Scientist: The target is a VRR-NUC domain protein from Lactobacillales.

Target sequence: MLSVIIIWRRIKIKSEHEIQTEILLALSRHDCTVCRSNAGKIKTDDGRRIMLFPRGWPDITGFEHHSGKMILIEVKNERGKLRDDQKRFAKFIKQYPVLYGVCRSVDDALKIIGGK

Starting minibinder: QFSVEAMKNFLDIVISFMIGEAKREGIDELVEKLKSLREELKKAKSAEEVFRIIREFDRELAKY

The predicted pose of the binder on its target:
Amino acid sequence: MLSVIIIWRRIKIKSEHEIQTEILLALSRHDCTVCRSNAGKIKTDDGRRIMLFPRGWPDITGFEHHSGKMILIEVKNERGKLRDDQKRFAKFIKQYPVLYGVCRSVDDALKIIGGK
Amino acid sequence: QFSVEAMKNFLDIVISFMIGEAKREGIDELVEKLKSLREELKKAKSAEEVFRIIREFDRELAKY
Repeated sequence: MLSVIIIWRRIKIKSEHEIQTEILLALSRHDCTVCRSNAGKIKTDDGRRIMLFPRGWPDITGFEHHSGKMILIEVKNERGKLRDDQKRFAKFIKQYPVLYGVCRSVDDALKIIGGK
Repeated sequence: QFSVEAMKNFLDIVISFMIGEAKREGIDELVEKLKSLREELKKAKSAEEVFRIIREFDRELAKY
């Protein structure tokens, strides 16, 4: 039988989507333009597909206004782990002067852009 | 507000990551096409030229 503590921890674990939403809102208040990376997959009125981000690309893409640096954030909840394609992206992106991080909270994301 | 240079930097990173992934999967035709697009991107001077490259990139990926 699961304990009340274990049940309560399961109920309190935020989804990655909830955390993404919180980060998007917080960063938008800090001179950043950010969106969900899958938001670039839409059909035009004529039915054409628009560019998809590659597998392993982070959940959030944007720009920090003062530096012009790209913002790339992979979001994980408390239990989440990087997939292999996400690990390859993390290695790859180190060679670029971008604001990259794996974030589990708003505070993590604020540290990526320099905090406040 | 995006500048042409910000757009080019963004797309260069996307294409460069895809080149690595295409190489890992052994899709040599895609690798060569992506390298060609990256060279075109280096020469692009206007937003219109960058958008043309984005559309071509999207068309090539749709084949796979």

Colleague: Every structure and change in binding we discuss is predicted rather than measured.

Scientist: The first step is R24D. The binder's R24, in helix 1, rests against the target's R88, although both are positive. What happens?

Colleague: Predicted affinity is much lower, and no reliable pose emerges. Arginine's long side chain may supply packing that outweighs the repulsion. The starting design remains the parent sequence, which changes only when a step improves on it.

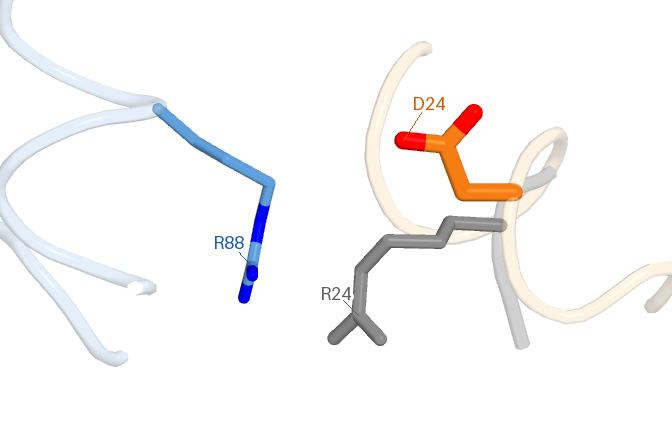
R24D beside target R88, with the old side chain gray, the new one orange and target residues blue. The close-ups each come from a single predicted structure, whose polar contacts are dashed; the text follows the consensus of the predictions, so the two can differ.

Scientist: What about F17V? That helix 1 ring touches the target's P54, F89 and F92.

Colleague: It gives far lower predicted affinity and an uncertain placement. Valine is hydrophobic, but probably too short to span the proline and both aromatic rings.

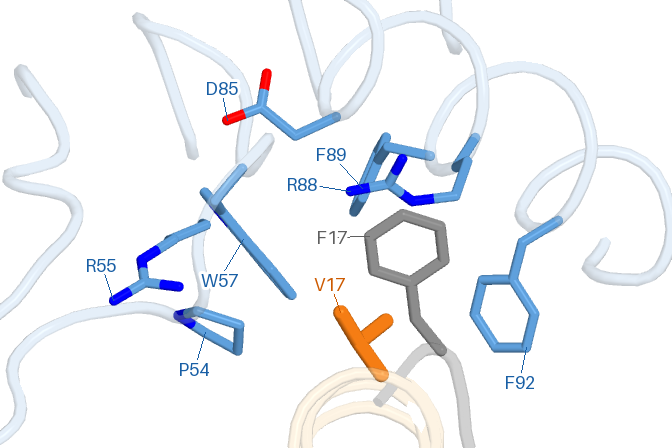
F17V among target P54, F89 and F92.

Scientist: And V14L/F17I/D58I? Alongside F17, the binder's V14 touches target P54 and W57. Its D58, in helix 3, meets target I50 and M51, hydrogen-bonding to the latter's backbone.

Colleague: Predicted affinity falls sharply. Without a dependable pose I can't separate the three mutations, though losing the ring is a plausible cause.

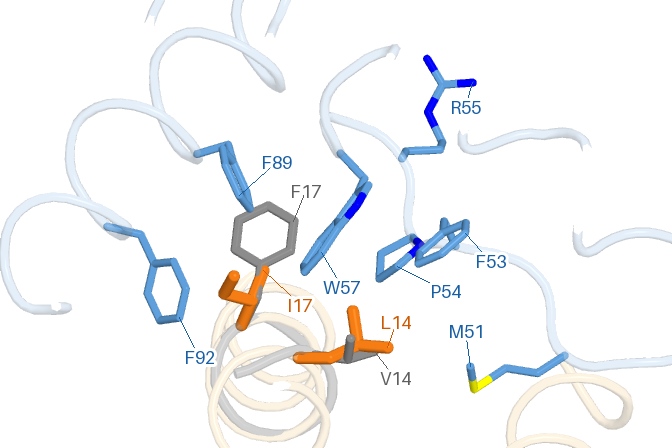
F17I and V14L laid onto the parent's pose, near target P54, W57 and F92.

Scientist: Next is I13E/D58Q. Binder I13, in helix 1, nestles against target W57, M70, F92 and Y96, while D58 has that backbone bond.

Colleague: Predicted affinity is much lower, and the binder sits differently. E13 hydrogen-bonds to target Y96, while Q58 touches target F53 and bonds to the backbone of target R36. A charge probably suits the hydrophobic patch poorly, but either mutation could be responsible.

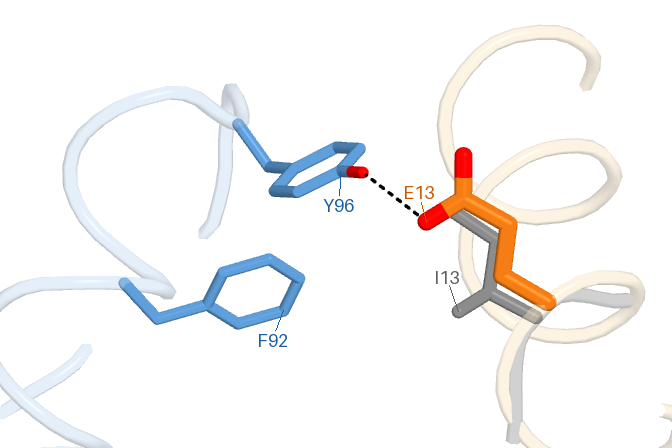
I13E near target F92 and Y96, with the old binder laid onto the new pose.

Scientist: What does F17A do at the target's P54, F89 and F92?

Colleague: It lowers predicted affinity greatly. A17 touches target W57 and F92, and binder E21 loses its salt bridge to target R88. New contacts elsewhere apparently cannot replace the ring's broad surface.

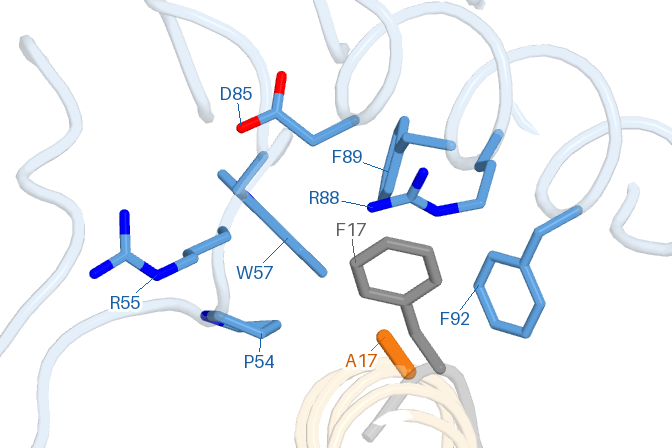
F17A with target P54, W57, F89 and F92.

Scientist: How about R24A/R38T? Binder R24 lies against target R88, and R38, in helix 2, grazes target Y96.

Colleague: Predicted affinity is lower. Neither replacement keeps a steady contact. That fits a packing role for R24, although the pair doesn't isolate it.

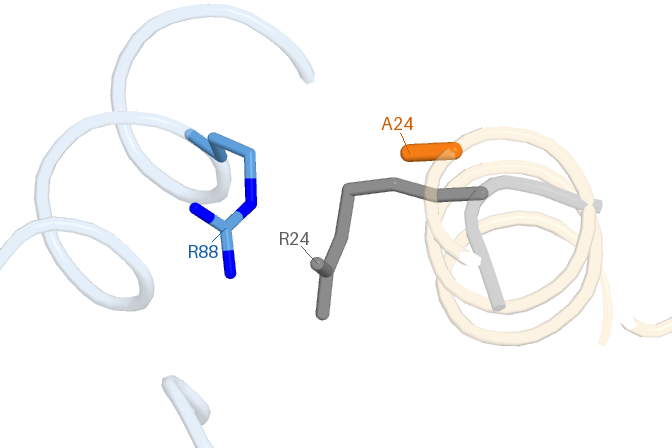
R24A beside target R88.

Scientist: F17R puts a long, charged side chain where the ring meets target P54, F89 and F92. The result?

Colleague: Much lower predicted affinity, with no trustworthy pose. Length alone seems insufficient, and burying a charge there is probably costly.

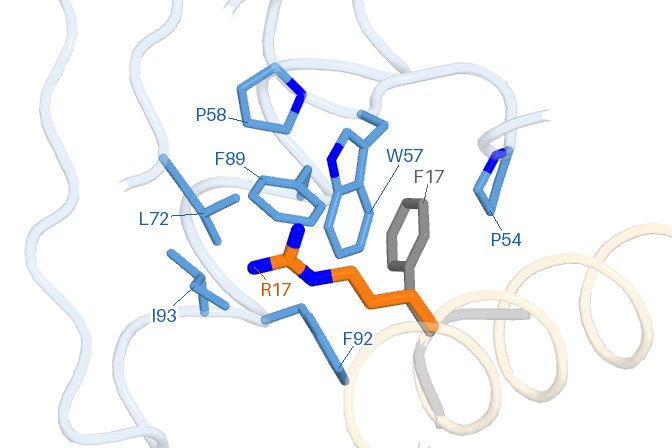
F17R laid onto the parent's pose, near target P54, F89 and F92.

Scientist: Then F57Y, in helix 3, where the binder's phenylalanine touches target M51?

Colleague: Predicted affinity is higher, so F57Y enters the parent sequence. Y57 rests against target L52 and hydrogen-bonds to its backbone, and binder F10 also reaches that leucine. The hydroxyl likely adds a polar anchor while the ring still packs.

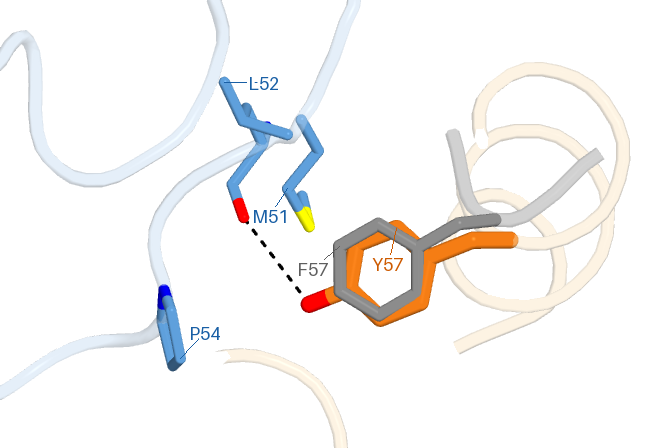
F57Y with target M51, L52 and P54.

Scientist: On that parent, what about F17I/R24G? It replaces both the ring at target P54, F89 and F92 and the arginine at target R88.

Colleague: Predicted affinity drops steeply, and the pose is unresolved. Lost packing at either site could contribute, as could glycine's tendency to loosen a helix.

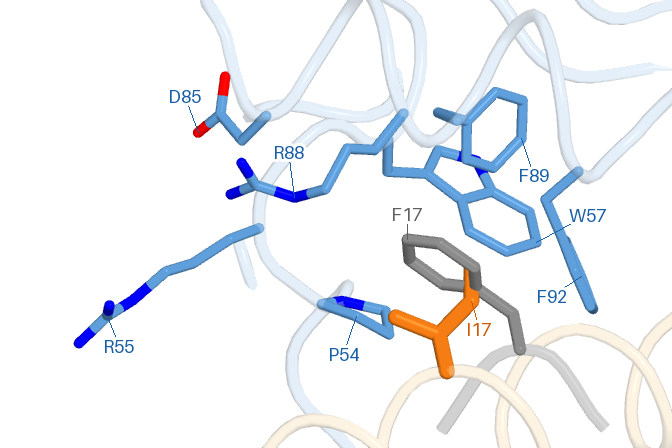
F17I near target P54, R88, F89 and F92.

Scientist: And F17S alone, at the same target proline and phenylalanines?

Colleague: Predicted affinity is far lower. In a shifted pose, S17 touches target P54 and F92 but misses F89. Serine is probably too small and polar for this pocket.

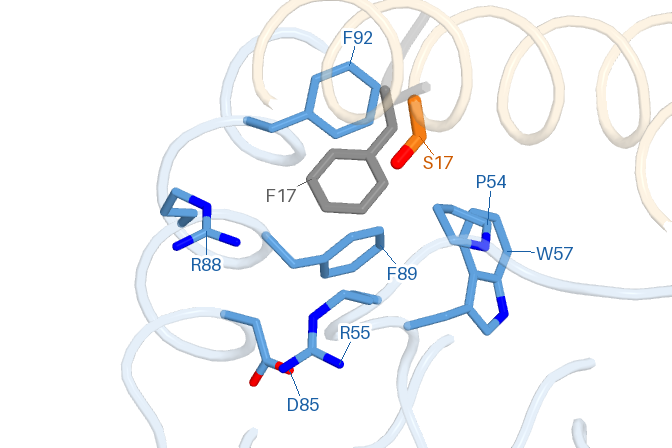
F17S among target P54, F89 and F92.

Scientist: D12H changes a helix 1 residue that only brushes target Y96. Does it matter?

Colleague: Predicted affinity is essentially unchanged, so the parent keeps D12. Histidine brushes the same tyrosine, suggesting a peripheral position.

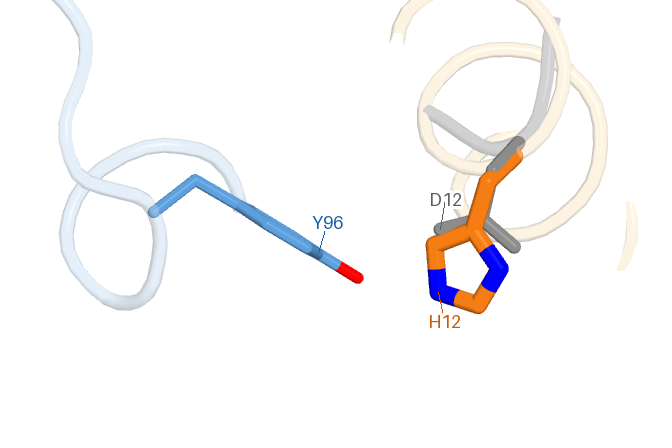
D12H beside target Y96.

Scientist: What of V14H, where the binder's valine meets target P54 and W57?

Colleague: That leaves predicted affinity much lower. H14 keeps both contacts, touches target L52 and bonds to its backbone. However, binder F10 and Y57 lose their packing against that leucine, and I13 loses target M70. The rigid ring may crowd its neighbours.

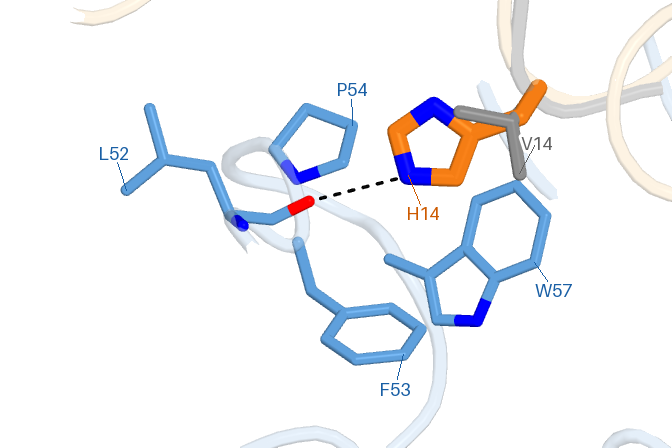
V14H with target L52, F53, P54 and W57.

Scientist: F17M offers target P54, F89 and F92 a flexible hydrophobic chain in place of the ring. How does it fare?

Colleague: Predicted affinity is far lower. M17 reaches all three, but the pose shifts, separating binder I13 from target F92 and breaking the salt bridge from E21 to target R88. Aromatic shape seems to matter beyond hydrophobicity.

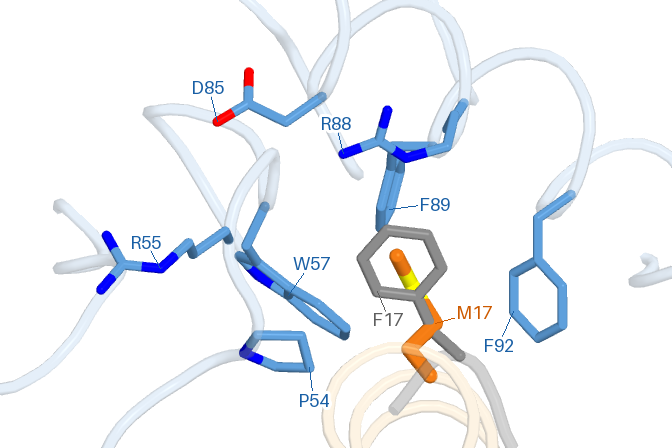
F17M near target P54, R88, F89 and F92.

Scientist: Now D12H/I54Q/L61V. Binder D12 skims target Y96, while I54 and L61, in helix 3, have no steady target contact in this parent.

Colleague: Predicted affinity rises, and all three join the parent sequence. H12 still skims the tyrosine, and Q54 and V61 make no steady contact. The pose shifts: binder F2 gains target T33, and F10 gains target F63 while losing L52 and W57. The effect may be indirect, since the mutated residues' contacts don't explain it.

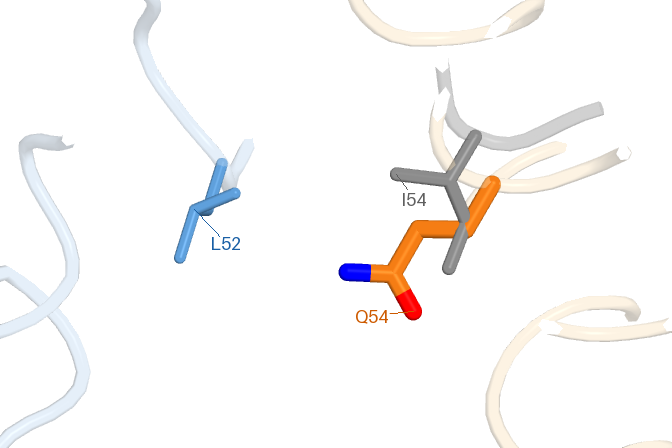
I54Q near target L52.

Scientist: And F10Q/D58H? Binder F10, in helix 1, now lies against target F53, F63 and M70, while D58 only grazes target I50, M51 and L52.

Colleague: Predicted affinity is much lower. Q10 retains only target M70, H58 touches target L52, and binder F2 loses target T33. Lost aromatic packing is a likely cause, though the mutations aren't separated.

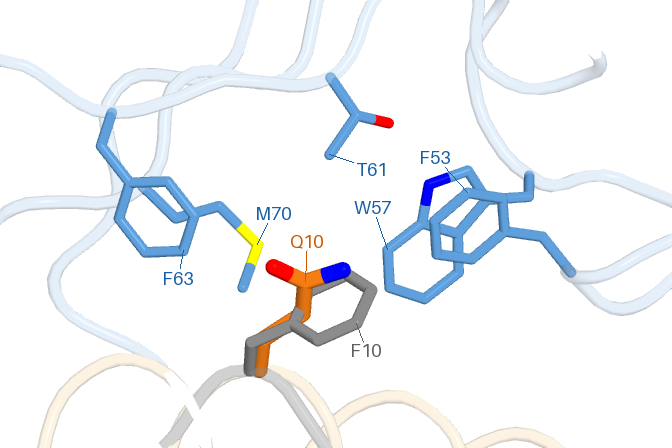
F10Q among target F53, F63 and M70.

Scientist: What about H12V/F17D? The histidine lightly touches target Y96, and the ring still meets target P54, F89 and F92.

Colleague: There is a large fall in predicted affinity, with no credible pose. I suspect the carboxylate in a hydrophobic pocket, but can't exclude H12V.

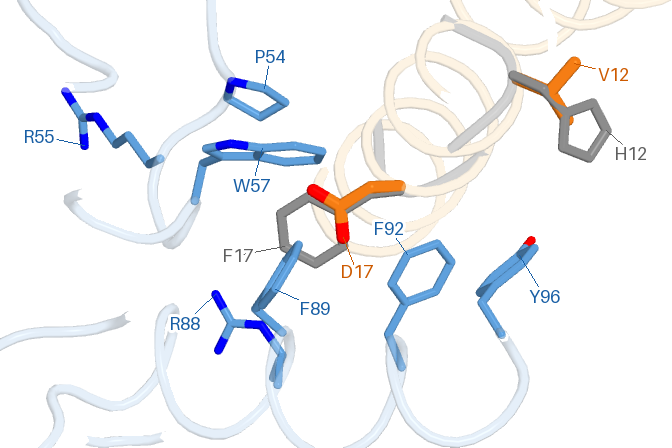
F17D and H12V laid onto the parent's pose, near target P54, F89, F92 and Y96.

Scientist: And F17I by itself, against that same trio of target residues?

Colleague: Predicted affinity is far lower, and the placement is uncertain. Isoleucine needs no accompanying mutation to do harm, probably because its branched chain can't mimic a flat ring.

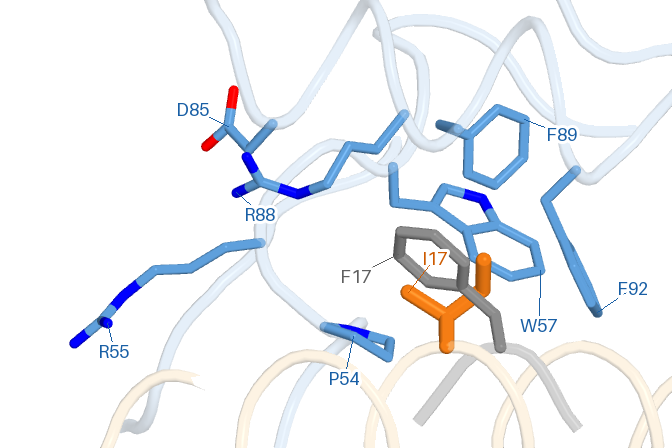
F17I among target P54, F89 and F92.

Scientist: How does M7L/V14K fare? Both are in helix 1, where M7 has no steady target contact and V14 touches target F53, P54 and W57.

Colleague: Predicted affinity is higher, and both are kept. K14 preserves those contacts and hydrogen-bonds to the backbone of target L52, while L7 makes no steady contact. Binder A6 gains target F63, and F10 regains target W57. Flexible lysine may make the bond without histidine's apparent crowding, though M7L could also contribute.

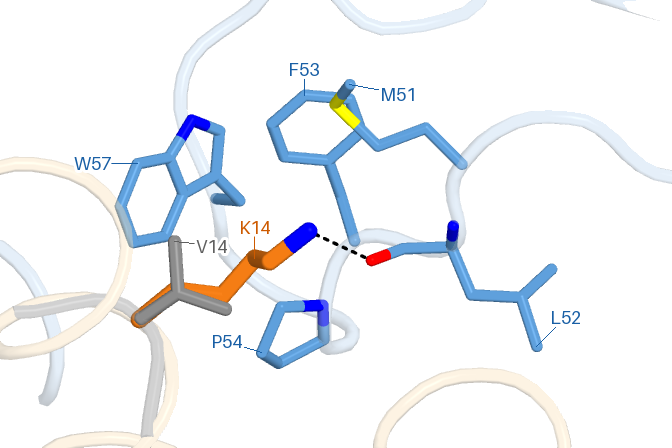
V14K with target L52, F53, P54 and W57.

Scientist: Which design is best overall?

Colleague: The one carrying M7L/D12H/V14K/I54Q/F57Y/L61V. Its predicted affinity is much higher than the starting design's, and its interface is confidently modelled.

Final sequence: QFSVEALKNFLHIKISFMIGEAKREGIDELVEKLKSLREELKKAKSAEEVFRIQREYDREVAKY

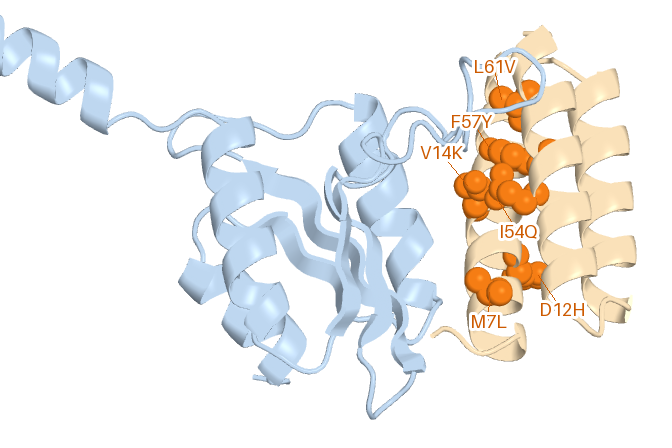
The final complex, with the target pale blue, the binder pale orange and side chains that differ from the start as orange spheres.

Scientist: So what does this target want from a binder?

Colleague: The predictions favor a hydrophobic face on helix 1. That means phenylalanine at 17 against target P54, F89 and F92, probably an aromatic at 10 against target F53, F63 and M70, and a nonpolar residue at 13 against target W57, F92 and Y96. Binder E21 and R24 meet target R88 through a salt bridge and packing, respectively.

They also favor tyrosine at 57 and, alongside L7, lysine at 14. Each bonds to the backbone of target L52 when introduced, although in the final model those bonds come from binder K14 and D58.

They argue against replacing F17, or placing histidine at 14 or aspartate at 24. Polar residues at 10 and 13 also look unfavorable, though that evidence comes only from paired mutations.